The target was the phosphopantetheine attachment site from Clostridium saccharoperbutylacetonicum.

Target sequence: MKKILNEIIDYLSKVLTAEKIQEDTQLIEENMLDSLGIVSLLTFIETTFGIDLADDDFDINNFSSPLKIAELIHEHSVEMEK

Starting antibody Fv, with heavy (H:) and light (L:) chains each numbered sequentially: VH: EVQLVQSGAEVKKPGASVKVSCKASGYTFTYYLMHWVRQAPGQGLEWMGRISPRNGKTNYAQKFQGRVTMTRDTSISTAYMELSRLRSDDTAVYYCARIHQGYWGQGTLVTVSS VL: QSVLTQPPSVSEAPRQRVTISCSGSSSNIGVALVHWYQQLPGKAPKLLIYYDDERPAGVSDRFSGSKSGTSASLAISGLQSEDEADYYCAAVDLSLRAWVFGGGTKLTVL

Here is the predicted structure of the unmutated complex.
Amino acid sequence: MKKILNEIIDYLSKVLTAEKIQEDTQLIEENMLDSLGIVSLLTFIETTFGIDLADDDFDINNFSSPLKIAELIHEHSVEMEK
Amino acid sequence: EVQLVQSGAEVKKPGASVKVSCKASGYTFTYYLMHWVRQAPGQGLEWMGRISPRNGKTNYAQKFQGRVTMTRDTSISTAYMELSRLRSDDTAVYYCARIHQGYWGQGTLVTVSS
Amino acid sequence: QSVLTQPPSVSEAPRQRVTISCSGSSSNIGVALVHWYQQLPGKAPKLLIYYDDERPAGVSDRFSGSKSGTSASLAISGLQSEDEADYYCAAVDLSLRAWVFGGGTKLTVL
């Protein structure tokens, strides 16, 4: 989970201008991503992690911060081990 | 550290199938997609497709649709790529990879002799 | 055949500087981060540059990346014989929802 979080922070730090991105940065509430930025983020998640965004109904609140995104990826990944 | 260790070289006749394995270690296998990329002799890298180890869902490049099957066994952290109806232009080194992070297997040479 | 376009080969004298271009489109390089891979003969690709211009630990600062619009560039300064390799650019394509590669560039140090 910590490695996933760091990868999300690293990605967002690069695509967003110079803002200090932390685990609790409010991506949606602070309007930090335009529509292309959102599609780019979702495509990055889809092509890197085992998340099928078309198959799973994701609440926009799951993308509210880097921590929420990392939690989504972690929870989605470990549920299949049961 | 992260390692991707692939099965050994294969020699096949036209019309046969080949199945290459990729054993992952040093990370949580179900967190990341596994990609397969091939490289014919003297040629560039060609993306073949990817598999989600979590649920086994696949996405294949259109060129390989109908001939490639990607699978995995999560109990041994191993991904597989099978290519059927082989022909001489399938001779290549086949890699498994986590492309985003730069982790690649050592490659598996598959030679299809005419 | 490759979605990203690279020159097939480049050459330059030792200790000089060379650049390798990578031309893409608005569906890949224009909106996604670019990686560069070095491939020595008989070896798997090695990540050289990620996220347009970042170097992994252990990669010499003689290697640098840049991006402008839908094109990216890899620069190698202080050329050495051990830099002779194939170099590939790579990016995610939003239209294909997949990784795409350049055709590769063979670097010769003369």

Nothing was tested at the bench, so every structure and every effect on binding here is a model's prediction.

Round 1 made the mutation H:R54I, and predicted binding improved over the starting design. In CDR-H2, the arginine had hydrogen-bonded to the backbone of the target's G50 and rested against H76, S77 and M80 (residues without a prefix are the target's). Isoleucine packed against G50, S77 and M80, while H:S52 took over the bond to G50 and H:Q101 lost its bond to E7. A compact hydrophobic side chain may have suited this patch better than a long, charged one. This design became the baseline.

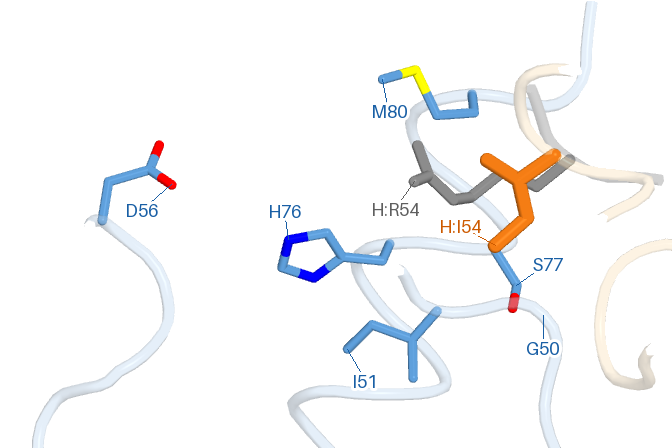
H:R54I near G50, H76, S77 and M80, with the old side chain gray, the new one orange and target residues blue. These views use one predicted model apiece and draw its polar contacts as dashes; a bond that most other predictions lack is treated as absent in the text.

Round 2 introduced H:H100F, and the model showed much looser binding. The CDR-H3 histidine had touched both F44 and T48, whereas phenylalanine reached only F44. The larger, wholly nonpolar ring probably fitted poorly beside the threonine. The baseline stayed.

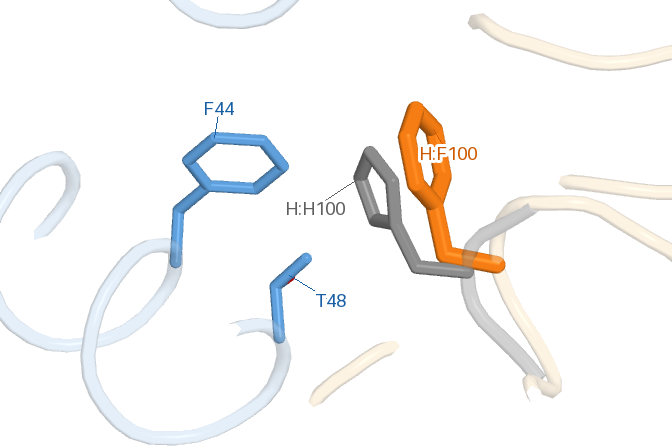
H:H100F with the target's F44 and T48.

In round 3, H:S52E with H:I54Y seemed, by prediction, to strongly disfavor complex formation. Glutamate still touched G50 but lacked serine's hydrogen bond to its backbone, and tyrosine traded G50 for H76 while keeping S77 and M80. A negative charge near the target's D52 may have been unwelcome, though the two mutations could not be judged separately. Both were dropped.

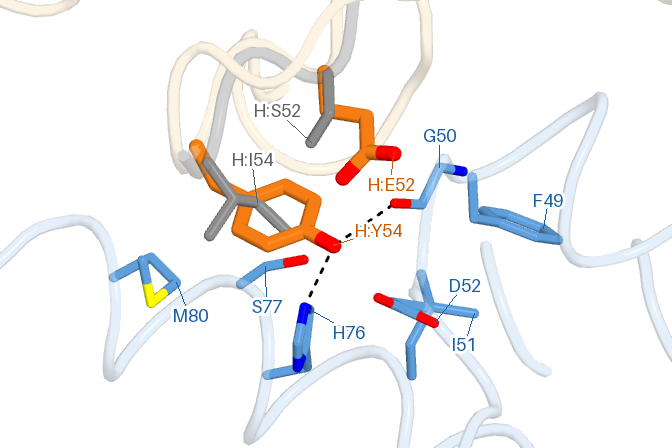
H:S52E and H:I54Y beside G50, D52, H76, S77 and M80.

Round 4 gave reason to expect that H:S52Y made binding weaker. The ring spread across G50, I51 and D52, but the hydrogen bond to G50 disappeared. Nearby, H:I54 moved from G50 and M80 toward V78, and H:T30 lost its backbone bond to S77. In these surroundings, the extra bulk apparently came at the neighbors' expense, and serine was retained.

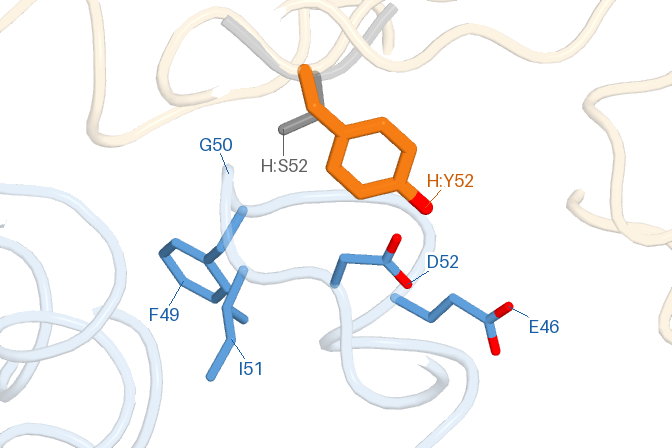
H:S52Y along the target stretch from E46 to D52.

In round 5, H:Y31F with L:D53L left the predicted hold on the target far looser. The CDR-H1 tyrosine had packed against I4 and S77 and hydrogen-bonded to H74 and the M1 backbone, while the CDR-L2 aspartate had formed a salt bridge with K14. The pair removed a hydroxyl and a charge, and the variant could not be placed reliably on the target. Either loss might have been responsible, and neither mutation was kept.

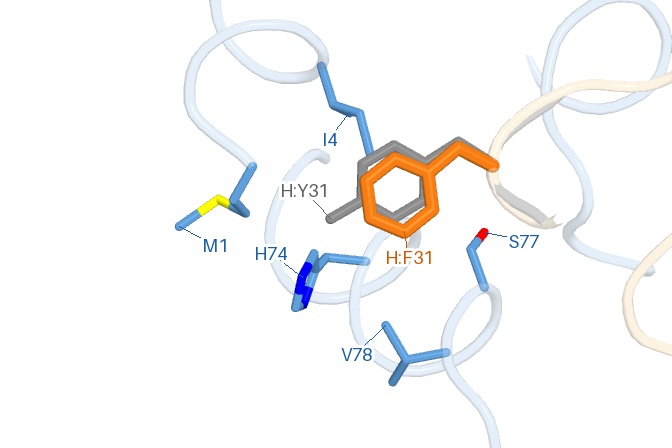
H:Y31F among M1, I4, H74, S77 and V78.

Round 6 paired L:E54I with L:L94R, and the modelled interaction was likely worse than the baseline's. Isoleucine gave up glutamate's salt bridge with K14 and found no lasting partner. In CDR-L3, arginine lay against V39 where leucine had lain against T43. Losing a charge pair and placing a charge on an uncharged helix face were both plausible costs, and the baseline stood.

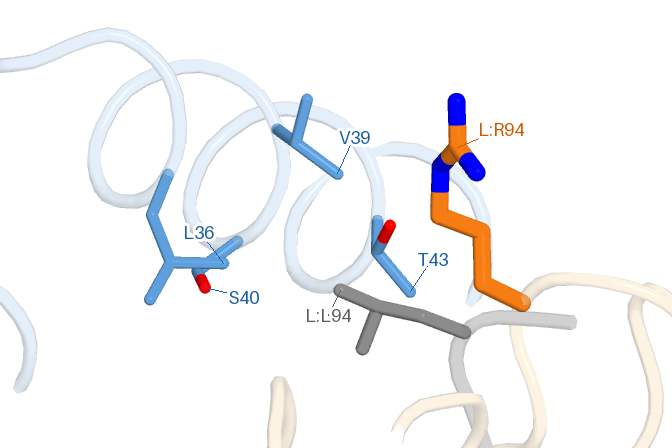
L:L94R facing L36, V39, S40 and T43.

With L:D53Y and L:L94P in round 7, predicted binding deteriorated sharply. Tyrosine only grazed K14, which aspartate had held in a salt bridge, and L:L33 also lost touch with that lysine. Proline remained against T43. A new salt bridge from H:R98 to E7 evidently did not compensate, and the pair was set aside.

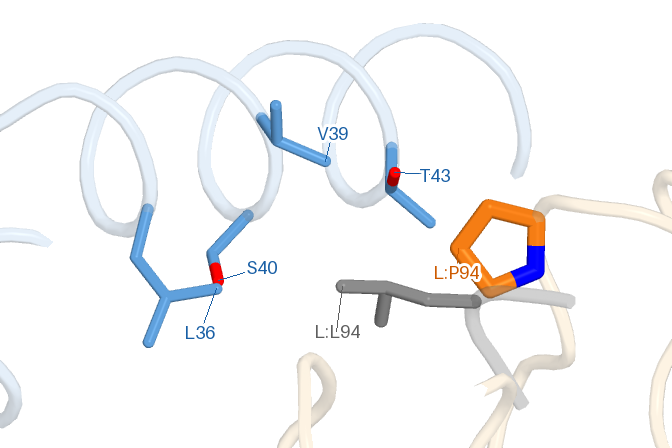
L:L94P beside V39, S40 and T43.

When round 8 introduced H:R98N, the model showed roughly steady binding. This CDR-H3 arginine had only brushed E7, and asparagine made no persistent contact, so there was probably little to lose. With no clear gain, arginine stayed.

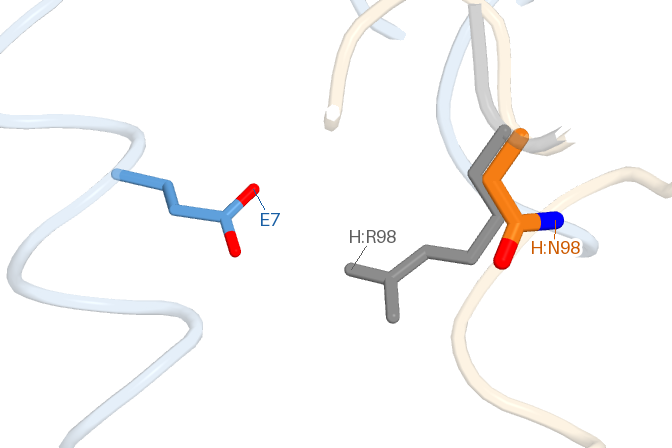
H:R98N and the target's E7.

In round 9, L:L33V with L:L94M appeared to weigh heavily against the predicted complex. The CDR-L1 leucine had spanned Y11, K14 and V15, but the shorter valine reached only Y11. Methionine shifted the contact of L:94 from T43 to V39. Thinner hydrophobic coverage of the helices could explain the result, although neither mutation was isolated. The baseline was unchanged.

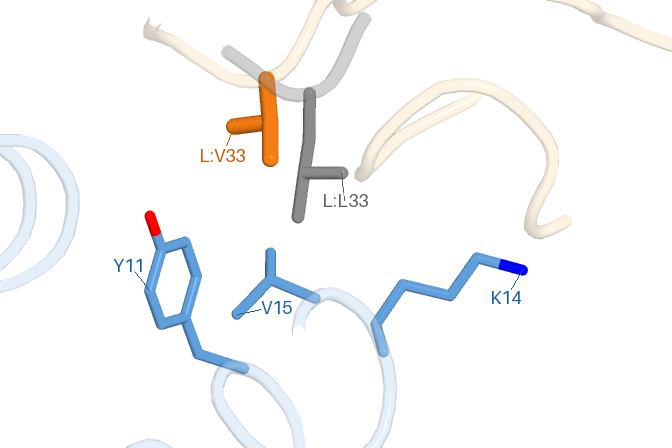
L:L33V against Y11, K14 and V15.

Round 10 tried H:Y31S, which was expected to make binding much weaker. No trustworthy bound arrangement emerged. Serine had a hydroxyl but lacked the ring that had lain against I4 and S77 and carried tyrosine's hydroxyl out to H74. This single change suggested that H:Y31 was an anchor, and the tyrosine was kept.

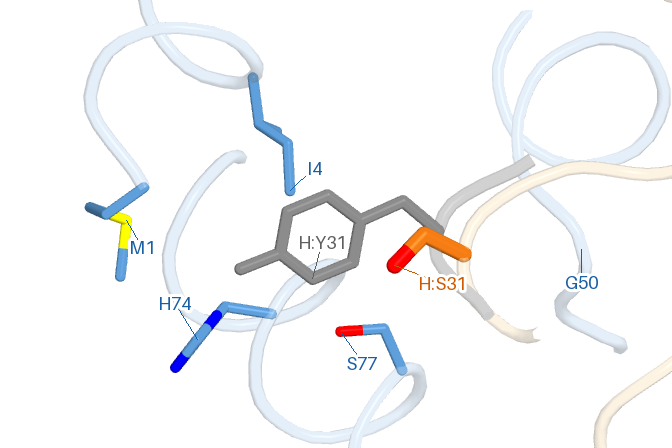
H:Y31S with M1, I4, G50, H74 and S77.

In round 11, H:T28D with H:Y32L loosened the computed grip considerably. Threonine had made no regular contact, and aspartate now brought a negative charge close to E81. Leucine preserved tyrosine's packing on F49 but lost both the packing and the hydrogen bond with E7, although H:H100 picked up a bond to that glutamate. Charge repulsion and the missing tyrosine may both have contributed, and neither mutation went forward.

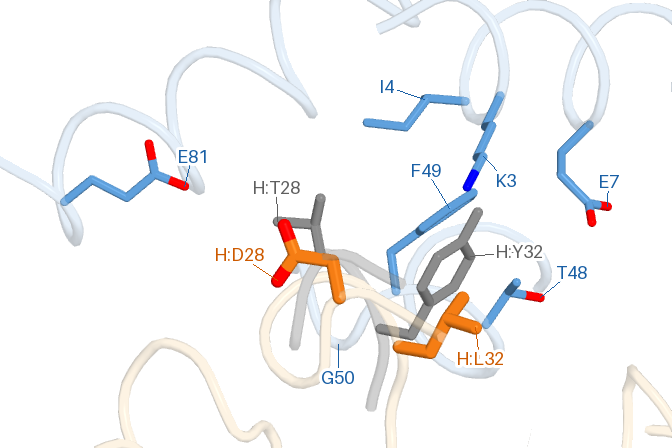
H:T28D and H:Y32L near E7, F49 and E81.

Round 12 took L:L94P alone, and its modelled binding was likely worse than the baseline's. Proline touched T43 just as leucine had, so the contacts did not explain the decline; a constrained loop backbone was one possibility. The loss was smaller than in round 7, implying that L:D53Y had added a cost of its own there. Leucine remained.

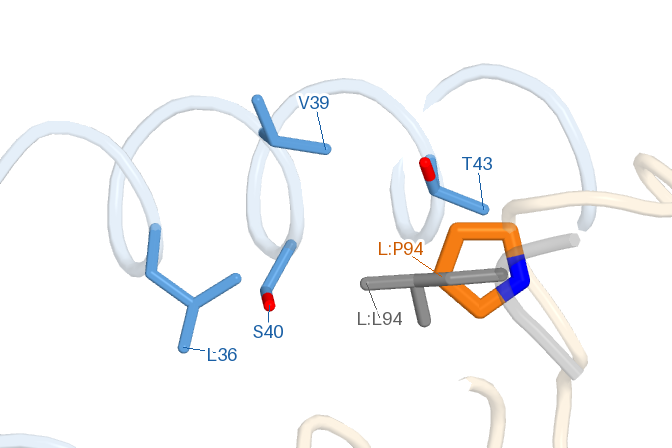
L:L94P opposite L36, V39, S40 and T43.

For L:Y51F with L:E54P in round 13, predicted binding deteriorated greatly. The CDR-L2 tyrosine had covered D10, Y11 and K14, while phenylalanine kept the first two and exchanged K14 for F44. Proline abolished the salt bridge from L:54 to K14. Both mutations thus withdrew a partner from the same lysine, which may explain the outcome despite a new contact from L:D52. Both were discarded.

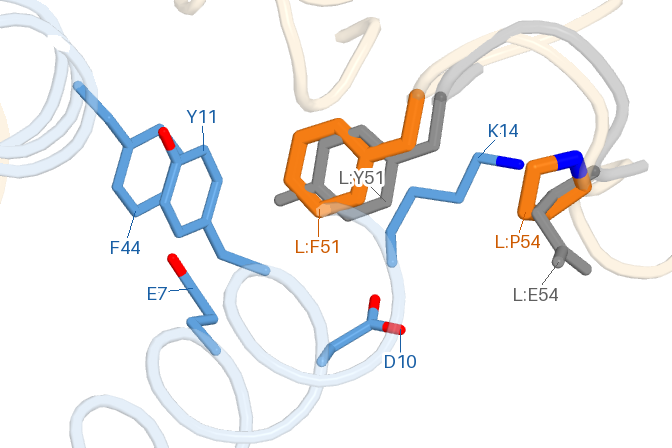
L:Y51F and L:E54P around D10, Y11, K14 and F44.

On introducing L:Y51A in round 14, the model showed far looser binding. The complex no longer settled into a dependable arrangement. A methyl group could hardly replace a ring that had extended over D10, Y11 and K14, which pointed to L:Y51 as another anchor. The baseline kept its tyrosine.

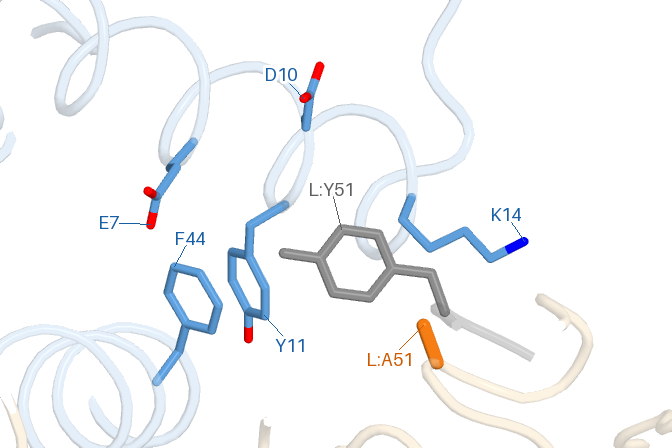
L:Y51A with D10, Y11 and K14.

In round 15, H:L33A seemed to favor complex formation in the model. The CDR-H1 leucine had pressed against T47, T48, F49 and G50. Alanine gave up that packing but preserved the backbone-to-backbone hydrogen bond with T48. Meanwhile H:H35 gained packing on T47, and H:R50 on E46 and T47, although H:T30 and H:Y31 lost backbone bonds and H:I54 left G50. Removing bulk may have let the neighbors sit closer to the end of this helix. The design, now carrying H:R54I and H:L33A, became the baseline.

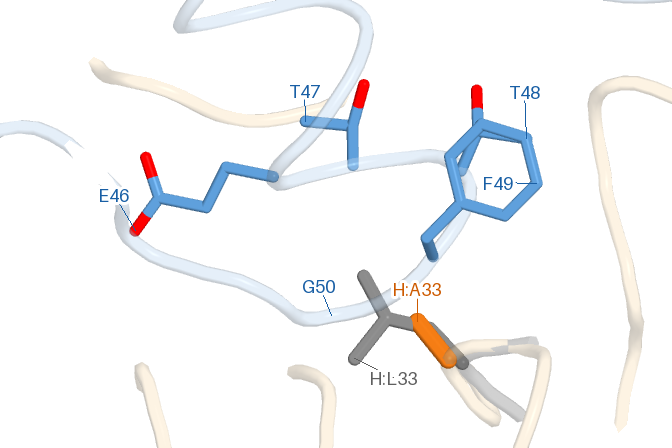
H:L33A beside E46, T47, T48, F49 and G50.

Round 16 brought H:Y31K, with reason to expect much weaker binding. Tyrosine in this baseline had packed against I4, S77 and V78 and bonded to H74, whereas the lysine variant yielded no credible docking. Lysine offered length, but a flexible, charged chain was apparently no substitute for the ring and its hydroxyl. It was not adopted.

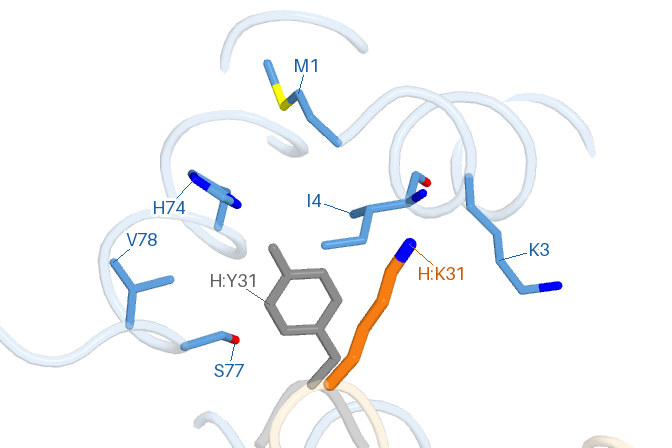
H:Y31K, laid onto the earlier design's pose, near I4, H74, S77 and V78.

In round 17, H:S52Y with H:H100N left the predicted hold tighter than the baseline's. Tyrosine replaced serine's bond to G50 with one to the E46 backbone and packed across E46, G50, I51 and D52. Asparagine kept histidine's contact with T48 but released F44. Backbone-to-backbone bonds formed from H:Y31 to G50 and from H:A33 to F49, while the salt bridges from H:R50 to E46 and from L:R97 to D52 were lost.

The same tyrosine had fared worse in round 4, when it made no bond to E46. Alanine at H:33 may have made room for it, or H:H100N may have supplied the benefit, since the pair was not separated on this baseline. Both mutations were carried forward.

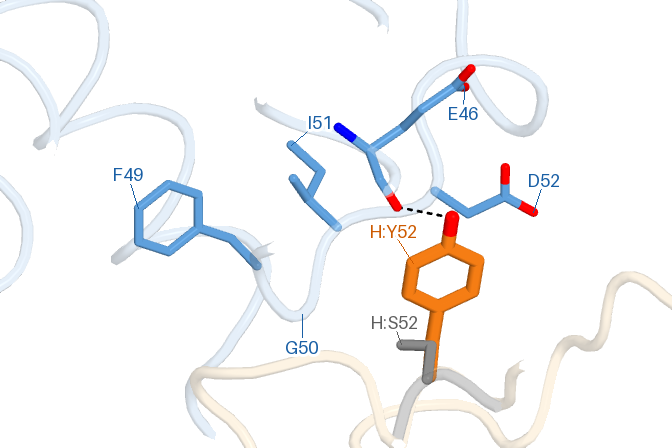
H:S52Y against E46, G50, I51 and D52.

That design was the best overall. It carried H:L33A, H:S52Y, H:R54I and H:H100N, had a confidently modelled interface, and was predicted to bind far better than the start.

Final sequence: VH: EVQLVQSGAEVKKPGASVKVSCKASGYTFTYYAMHWVRQAPGQGLEWMGRIYPINGKTNYAQKFQGRVTMTRDTSISTAYMELSRLRSDDTAVYYCARINQGYWGQGTLVTVSS VL: QSVLTQPPSVSEAPRQRVTISCSGSSSNIGVALVHWYQQLPGKAPKLLIYYDDERPAGVSDRFSGSKSGTSASLAISGLQSEDEADYYCAAVDLSLRAWVFGGGTKLTVL

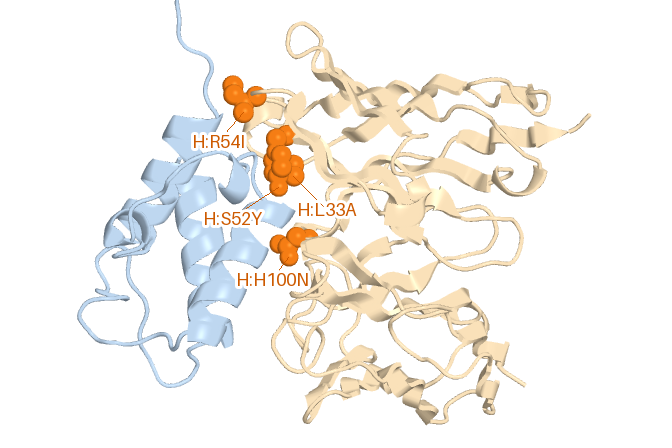
The whole final complex, with the target pale blue, the binder pale orange and side chains that differ from the start as orange spheres.

Taken together, the predictions favored two tyrosine anchors: H:Y31 against I4, H74 and S77, and L:Y51 across D10, Y11 and K14. Around K14 they favored the acidic pair L:D53 and L:E54, with L:L33 long enough to reach from Y11 to V15. They also favored keeping H:Y32 between E7 and F49, and leucine at L:94 beside T43. The support for L:L33, H:Y32 and the acidic pair came from double mutants and was less direct.

Along the target's stretch from E46 to D52, the predictions favored close fit and hydrogen bonds to the backbone. That meant a small alanine at H:33, a compact hydrophobic isoleucine at H:54 beside S77, and tyrosine at H:52 only in the company of H:A33 and the small, polar H:N100. The changes to avoid were shrinking either anchor, putting lysine at H:31, phenylalanine at H:100 or proline at L:94, and probably stripping K14 of its partners or adding acidic side chains near the target's D52 or E81.